# A nanobody against a YqaJ recombinase family protein

The starting design is a nanobody that lays its CDR3 loop along a strand of a YqaJ viral recombinase family protein from Halomonadaceae. None of these binders has been made or assayed; every structure and binding effect is a computed prediction.

Target sequence: MGIILNHNVGYSPDSLVGINGLLEIKTKLPKFLIEVLLKGKIPEEHIPQCQGGLWVSEREWIDFVSFWPGMPLFIQRAYRDEVMIRTIADRVEAFHEEME

Starting nanobody: QVQLVESGGGSVQAGGSLRLSCVASGDTSSIIVMGWFRQAPGKEREGVAALILSVGLTYYADSVKGRFTVSLDNAKNTVYLQMNSLKPEDTALYYCAALDSRGGTVTRPEDYAYWGQGTQVTVSA

Modelled complex:
């Protein structure tokens, strides 16, 4: 999948899904995948990437998949969090202004 | 609200084939995985196969890999489980289930929001 350029940032999803969705697959070593399966939610360290991708792509949702061969899959659909997206956008704007 | 209705169960001799169907109706817009589970008498319900709807990724339990195939007919809102080379140990009540956007592990029954009534598969030696 190519890069999406918007809002002076780029984003490269693992796949576009229809007209409204994105896909992100994270391969995780068994120890870390077990942690995701036990917590039952998208890991905190990946949430900004998911929301940033939704912001740049202007899409509605992203399917986050954690995977390792031979182990059960974890999946969760995340929708736009407009508060977090606004925070991301403000920080990107502030950064660009500082560099100029 | 989602309703799931299974069909296609029955009796067959070992080595035979059956195809299960699961028709989904209602508001399916939040469904992200369709799964097949089975429960034999005295055993826990176990995940057999799953299909991630957005990308067509599949999961199969080791005991059925190469023999079972899950597939989707979008036009009919129907998920199939093609079961080939059936063995007596495949005898169980088979359930269709749907996992919604809240997510989870595709083999974990507790994570699925909607369930069908089950269809019996009996494989004789």

Numbering runs sequentially along each chain, without an antibody numbering scheme. Target residues are always marked as such, and all others belong to the binder.

In CDR3, Ser101, Gly104 and Val106 form main-chain hydrogen bonds with the backbone of target Arg77, Ile75 and Leu73, respectively, much as an extra strand would. The backbone of Arg102 bonds to target Gln76, while Thr105 and Thr107 rest against target Pro72. Ile32 and Val33 of CDR1 join Ile52 of CDR2 around target Ile75. Also in CDR2, Ser54 hydrogen-bonds to target Asp63 and Val55 meets target Leu23.

Each candidate is built on the running best, initially this design, and compared with it.

## 1. Gly104Val

The binder bearing Gly104Val is predicted to underperform the running best. Valine keeps the backbone bond to target Ile75 and adds contacts with target Gly40, Phe74 and Gln76, while Ile52 reaches target Val65. However, Ser101 loses its backbone bond to target Arg77 and its packing against that residue and target Tyr79. Making room for a side chain seems to pull the neighbouring part of CDR3 away.

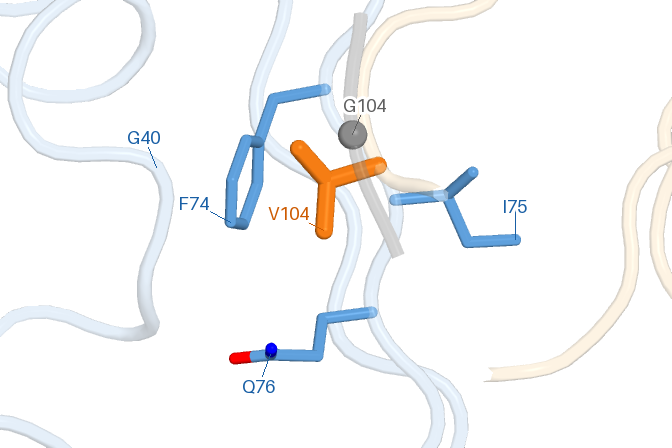
Gly104Val beside target Gly40, Phe74, Ile75 and Gln76, with the old side chain gray, the new one orange and target residues blue, as in all the close-ups. Throughout, dashed lines are the polar contacts of just the one model drawn; the text goes by what most predictions agree on, which may be fewer bonds.

## 2. Val33Pro + Ile52Val + Ser101Arg

With Val33Pro + Ile52Val + Ser101Arg, the binder is expected to bind far less avidly. No reliable complex emerges. Two changes alter the hydrophobic cover of target Ile75, and the third puts a positive charge near target Arg77. Any of them could be responsible.

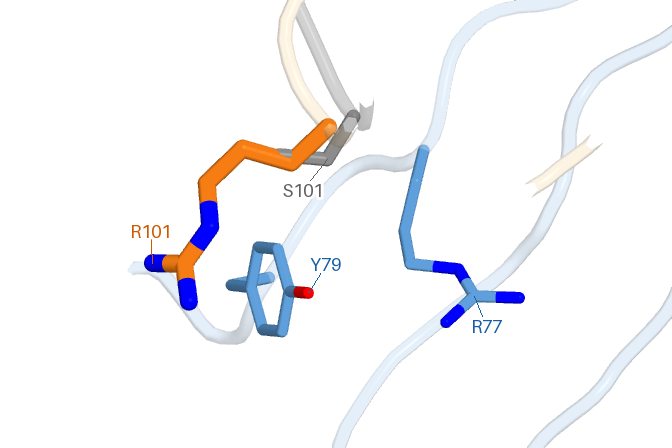
Ser101Arg with target Arg77 and Tyr79.

## 3. Ser54Asp + Gly104Trp + Val106Thr

Next comes Ser54Asp + Gly104Trp + Val106Thr. Predicted verdict: a large loss, with the binder's placement uncertain. Aspartate may repel target Asp63, the serine's former partner. Tryptophan may crowd the paired backbones, and threonine brings polarity to the contact with target Leu73.

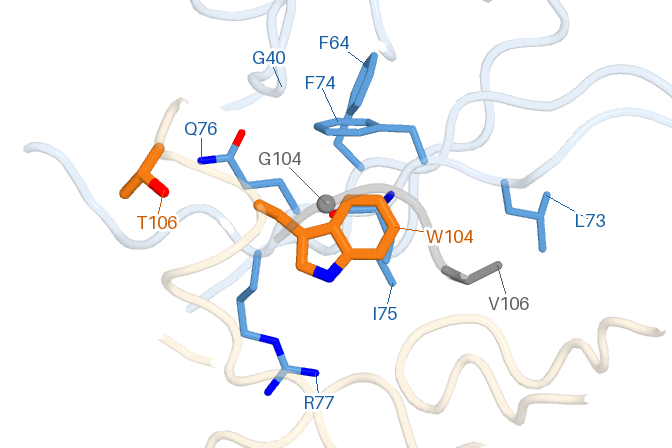
Gly104Trp + Val106Thr laid onto the earlier design's pose, near target Leu73, Phe74, Ile75 and Gln76.

## 4. Ile32Gln + Leu57Phe + Thr58Ala

The binder bearing Ile32Gln + Leu57Phe + Thr58Ala falls far behind in the prediction and finds no dependable binding mode. Leu57 and Thr58 have little contact to lose, whereas Ile32 lies against target Ile75, Gln76 and Arg77. Making that side chain polar is a plausible cause, though it is not tested alone.

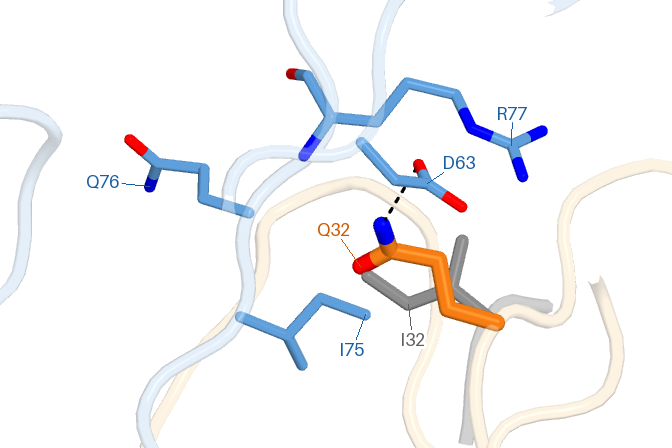
Ile32Gln with target Asp63, Ile75, Gln76 and Arg77.

## 5. Gly103Ser + Gly104His

With Gly103Ser + Gly104His, modelled binding is much weaker, and the arrangement of the complex is unresolved. Gly103 only grazes target Ile75 and Gln76, but glycine allows backbone angles that other residues resist. Losing both glycines may keep CDR3 from following the strand.

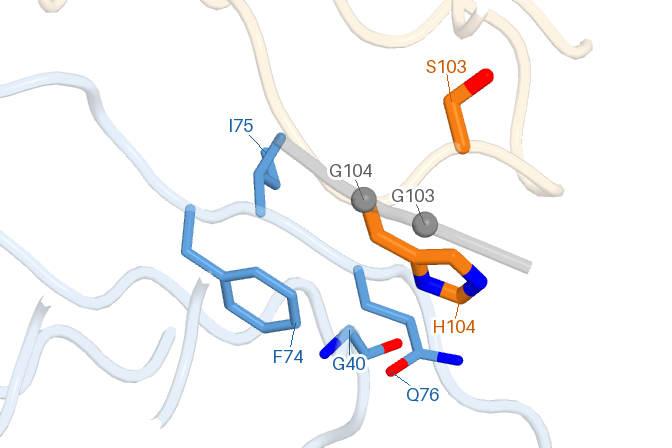
Gly103Ser + Gly104His near target Gly40, Phe74, Ile75 and Gln76.

## 6. Gly103Ser + Thr107Lys

This candidate carries Gly103Ser + Thr107Lys. Predicted verdict: a large loss, without a trustworthy docked structure. Gly104 is intact here, so the trouble could be the serine at 103 or the long, charged lysine replacing threonine against target Pro72.

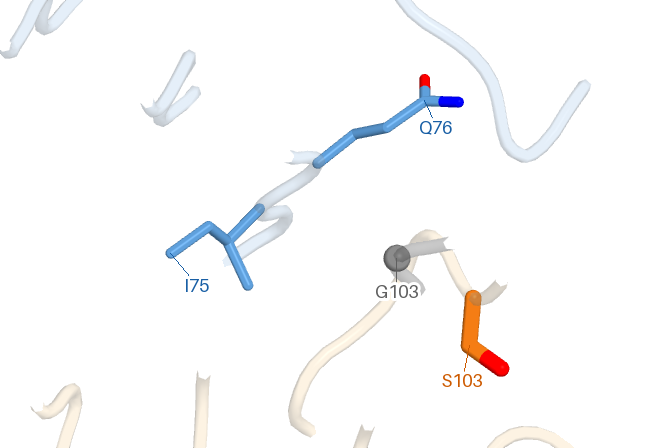
Gly103Ser laid onto the earlier design's pose, beside target Ile75 and Gln76.

## 7. Ser101His

The binder bearing Ser101His is predicted to perform much like the running best, which stays in place. Histidine preserves the backbone bond to target Arg77 and the packing against target Arg77 and Tyr79. The site appears to have room for a ring without rewarding it.

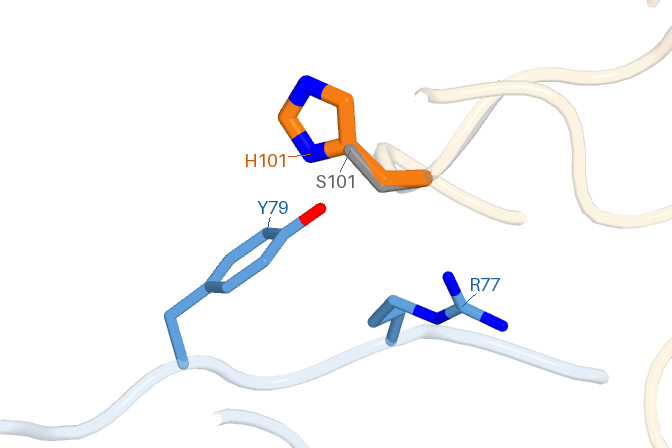
Ser101His with target Arg77 and Tyr79.

## 8. Thr105Tyr + Val106Phe + Thr107Gly

With Thr105Tyr + Val106Phe + Thr107Gly, the binder is expected to hold the target far less tightly. Tyr105 adds hydrogen bonds to the backbone of target Val36 and Leu37 and packs more widely than threonine. Phe106 keeps its bond to target Leu73 and reaches target Ile75, while Gly107 gives up target Pro72. These mostly richer contacts do not explain the drop.

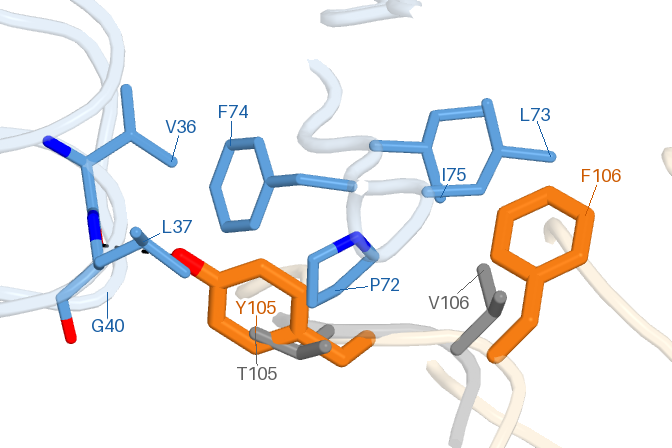
Thr105Tyr + Val106Phe among target Val36, Leu37, Pro72, Leu73, Phe74 and Ile75.

## 9. Ser29Asp

The change here is Ser29Asp, in CDR1. Predicted verdict: neutral, and the serine stays. Both residues merely brush target Arg77. Aspartate could in principle form a salt bridge with arginine, but none appears at this edge of the interface.

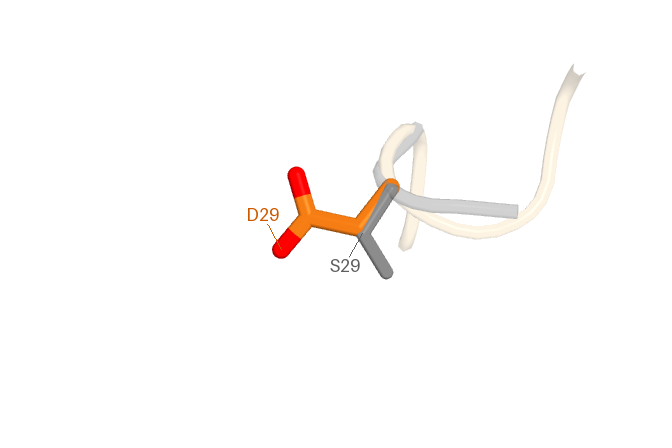
Ser29Asp, with no target residue close enough to be drawn.

## 10. Gly103Tyr

The binder bearing Gly103Tyr is predicted to do far worse than the running best, and it cannot be placed with confidence. This single change shows that a residue with only glancing contacts, here to target Ile75 and Gln76, can matter greatly. Glycine probably supplies a backbone shape or close fit that tyrosine cannot.

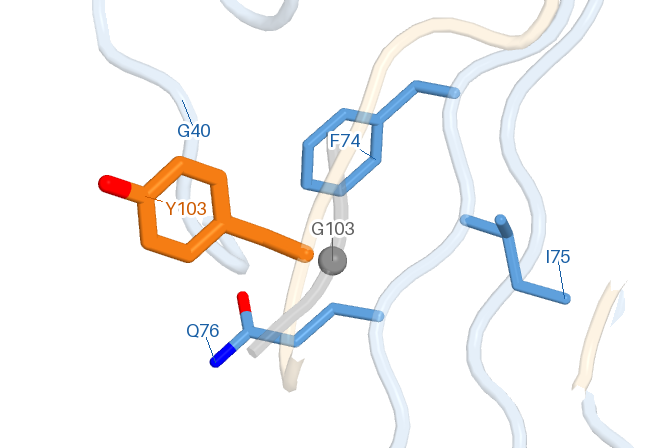
Gly103Tyr near target Gly40, Phe74, Ile75 and Gln76.

## 11. Ser29Gln + Leu57Phe + Gly104Arg

With Ser29Gln + Leu57Phe + Gly104Arg, predicted binding weakens sharply and no convincing complex forms. Positions 29 and 57 contribute little direct contact in the running best. Suspicion therefore falls on the bulky arginine at the backbone link to target Ile75, although its effect is not isolated.

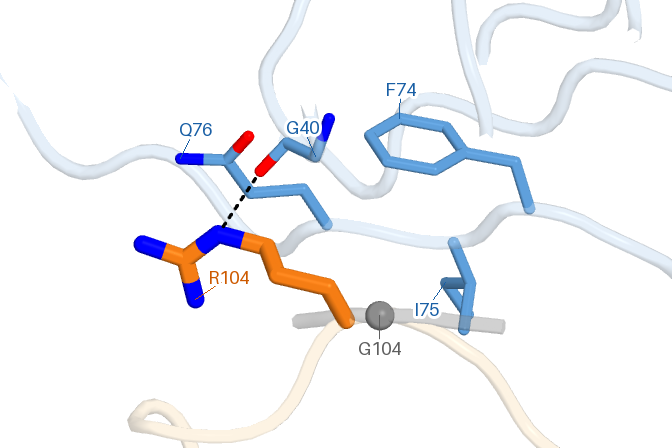
Gly104Arg near target Gly40, Phe74, Ile75 and Gln76.

## 12. Ser54Lys + Gly104Asp + Val106Thr

This candidate combines Ser54Lys + Gly104Asp + Val106Thr. Predicted verdict: a large loss, with no settled orientation. Lysine complements the charge of target Asp63 but may be too long for the serine's place. The other changes put polar groups where CDR3 meets hydrophobic target Leu73 and Ile75.

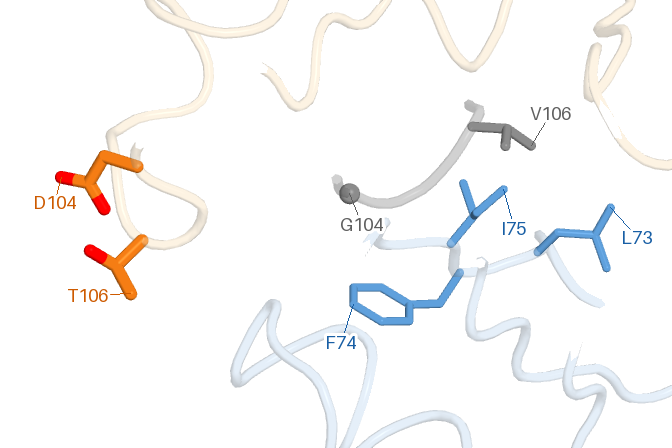
Gly104Asp + Val106Thr laid onto the earlier design's pose, along target Leu73, Phe74 and Ile75.

## 13. Gly103Asp + Gly104Phe

The binder bearing Gly103Asp + Gly104Phe trails far behind in the prediction, and its position on the target is unclear. Aliphatic, aromatic and charged replacements at 104 have now all appeared in poorer candidates. That suggests a need for glycine itself beside target Ile75, though the change at 103 may also contribute.

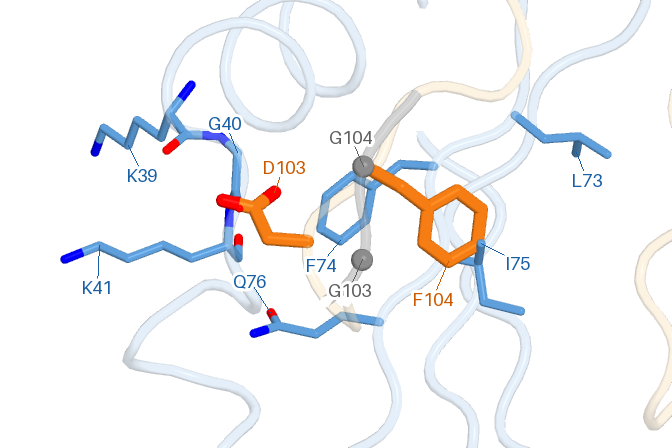
Gly103Asp + Gly104Phe laid onto the earlier design's pose, near target Lys39, Gly40, Lys41 and Leu73 through Gln76.

## 14. Ser101His + Thr105Asn

With Ser101His + Thr105Asn, the binder is expected to bind more avidly, and it becomes the running best. His101 retains the serine's contacts. Asn105 keeps target Leu37 but releases target Pro72, which Tyr59 of CDR2 now meets, and Ile52 gains target Val65. Since Ser101His alone is neutral, the benefit probably comes from asparagine or from the pairing, perhaps by letting CDR2 settle closer.

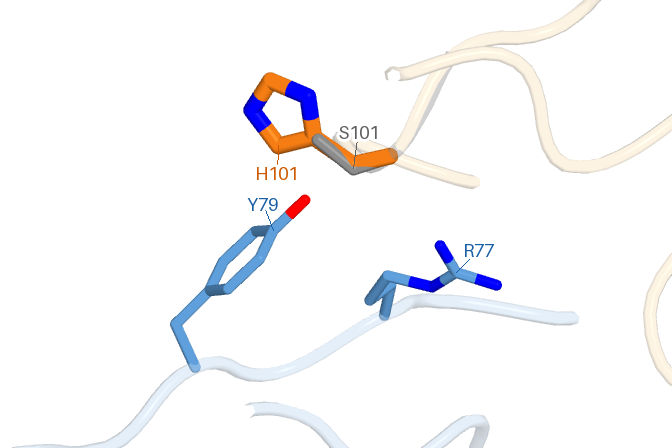
Ser101His with target Arg77 and Tyr79.

## 15. Asn105Glu

The next change is Asn105Glu. Predicted verdict: a large loss. Glutamate keeps target Leu37 and regains target Pro72, but CDR2 loses its packing of Ile52 on target Val65, Ser54 on target Val17 and Tyr59 on target Pro72. A longer, charged side chain seems to suit this hydrophobic patch poorly and to shift the binder.

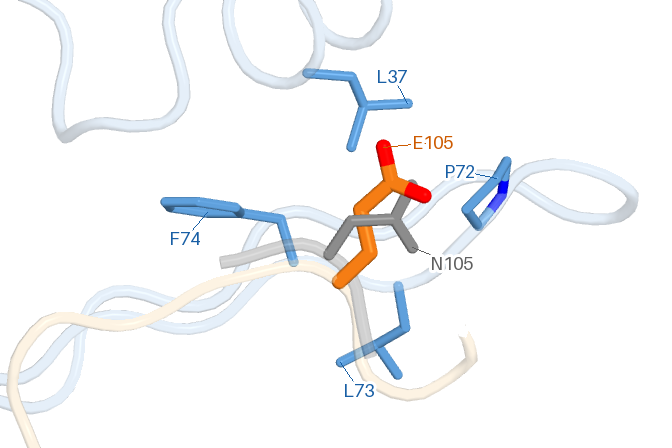
Asn105Glu with target Leu37, Pro72, Leu73 and Phe74.

## 16. Ile52Trp + Gly103Val + Val106Phe

The binder bearing Ile52Trp + Gly103Val + Val106Phe is predicted to fall well short of the running best, with no credible docking. All three changes add bulk. Tryptophan may overfill the isoleucine's space against target Val65 and Ile75, phenylalanine may crowd target Leu73, and losing Gly103 could be enough by itself.

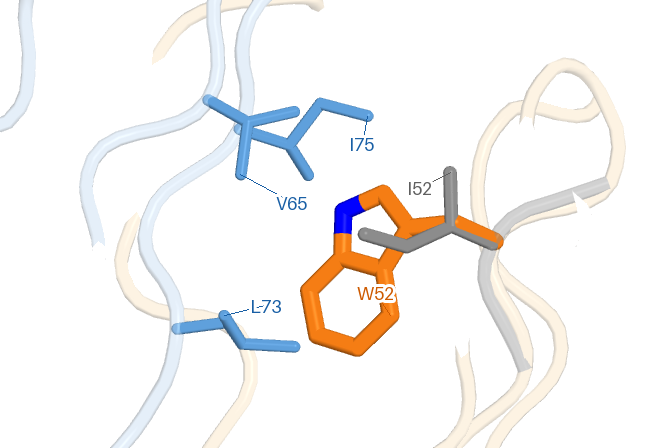
Ile52Trp laid onto the earlier design's pose, beside target Val65, Leu73 and Ile75.

## 17. Val33Ala

With Val33Ala, modelled binding strengthens, and the change is carried forward. In the running best, valine only skims target Ile75, and alanine makes no consistent contact at all. The contacts do not account for the gain; a smaller side chain may ease packing among the binder's own loops.

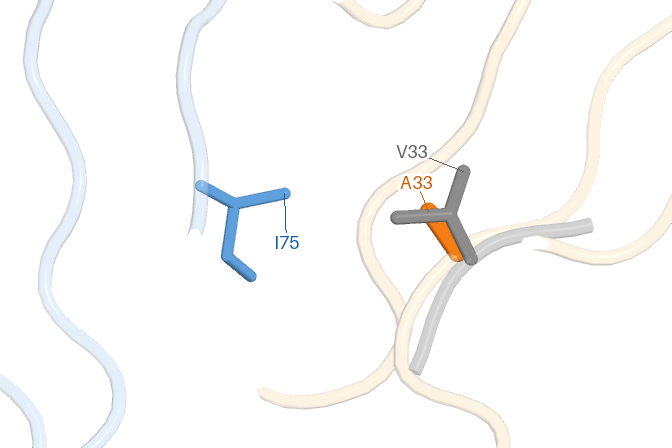
Val33Ala near target Ile75.

## 18. Ile31Leu + Ile32Val + Gly56Asp

This candidate introduces Ile31Leu + Ile32Val + Gly56Asp. Predicted verdict: a gain, and all three are kept. Val32 holds target Ile75 and Arg77 but releases target Gln76. Leu31 now grazes target Arg77, and Asp56, like the glycine before it, stays clear of the target.

Elsewhere, the backbone of Ser29 gains a hydrogen bond to target Arg77 and Leu57 meets target Phe67, while Ile52 loses target Val65. The two loops appear to reseat, but no single change can be credited.

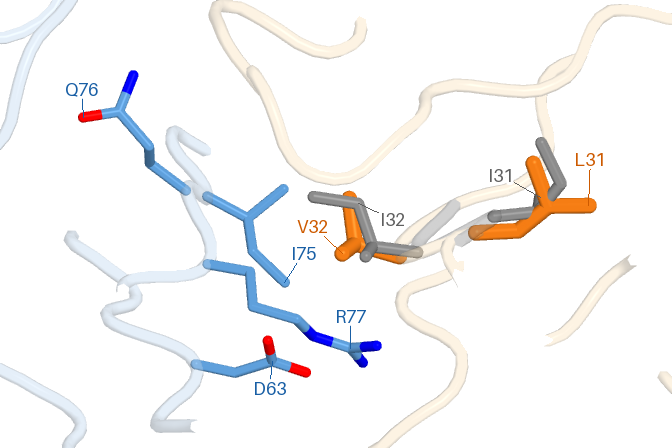
Ile31Leu + Ile32Val with target Asp63, Ile75, Gln76 and Arg77.

## 19. Leu57Glu

The binder bearing Leu57Glu is predicted to underperform the running best. Leucine by now lies against target Phe67 and Leu73, whereas glutamate loses the former and scarcely reaches the latter. A carboxylate is likely a poor substitute on this nonpolar surface, so leucine stays.

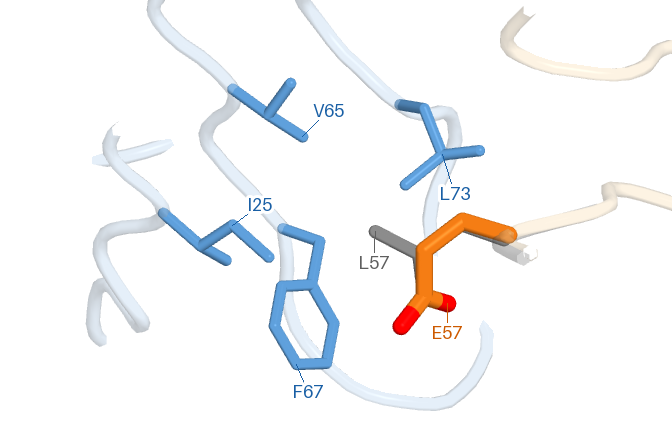
Leu57Glu near target Ile25, Val65, Phe67 and Leu73.

## The resulting design

The best design overall is candidate 18, which carries Ile31Leu + Ile32Val + Val33Ala + Gly56Asp + Ser101His + Thr105Asn. It is predicted to be far better than the start, with a confidently modelled interface.

Final nanobody: QVQLVESGGGSVQAGGSLRLSCVASGDTSSLVAMGWFRQAPGKEREGVAALILSVDLTYYADSVKGRFTVSLDNAKNTVYLQMNSLKPEDTALYYCAALDHRGGNVTRPEDYAYWGQGTQVTVSA

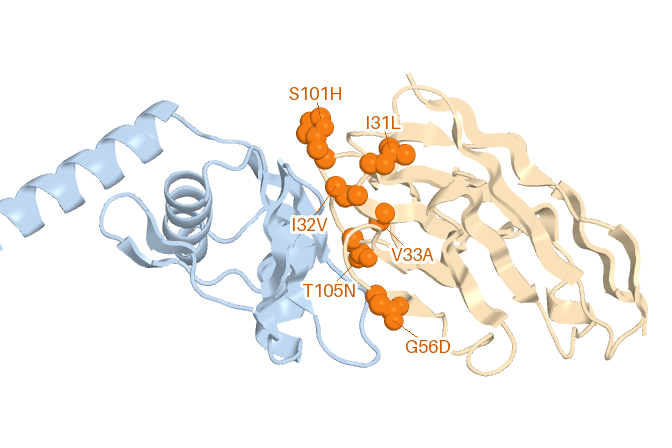
The whole final complex, with the target pale blue, the binder pale orange and side chains that differ from the start as orange spheres.

## What this target wants from a binder

The predictions favor a CDR3 that pairs with the target backbone, joining binder positions 101, 104 and 106 to target Arg77, Ile75 and Leu73, with the Arg102 backbone bonded to target Gln76. Glycine is preferred at 103 and 104. Position 101 accepts serine or histidine, and small, neutral asparagine at 105 does best beside target Leu37, as tested together with His101.

Around this core, they favor modest hydrophobic side chains: Val32 and Ile52 on target Ile75, Val106 on target Leu73, Val55 on target Leu23, and Leu57 on target Phe67 and Leu73. Alanine is preferred to valine at 33. Tyr59 and Thr107 cover target Pro72, while Ser54 and the Ser29 backbone supply hydrogen bonds to target Asp63 and Arg77, respectively.

The predictions disfavor replacing either of those two glycines or putting glutamate at 105 or 57. They also warn against adding bulk just to gain contacts, because a local gain can cost the fit of a neighbouring segment.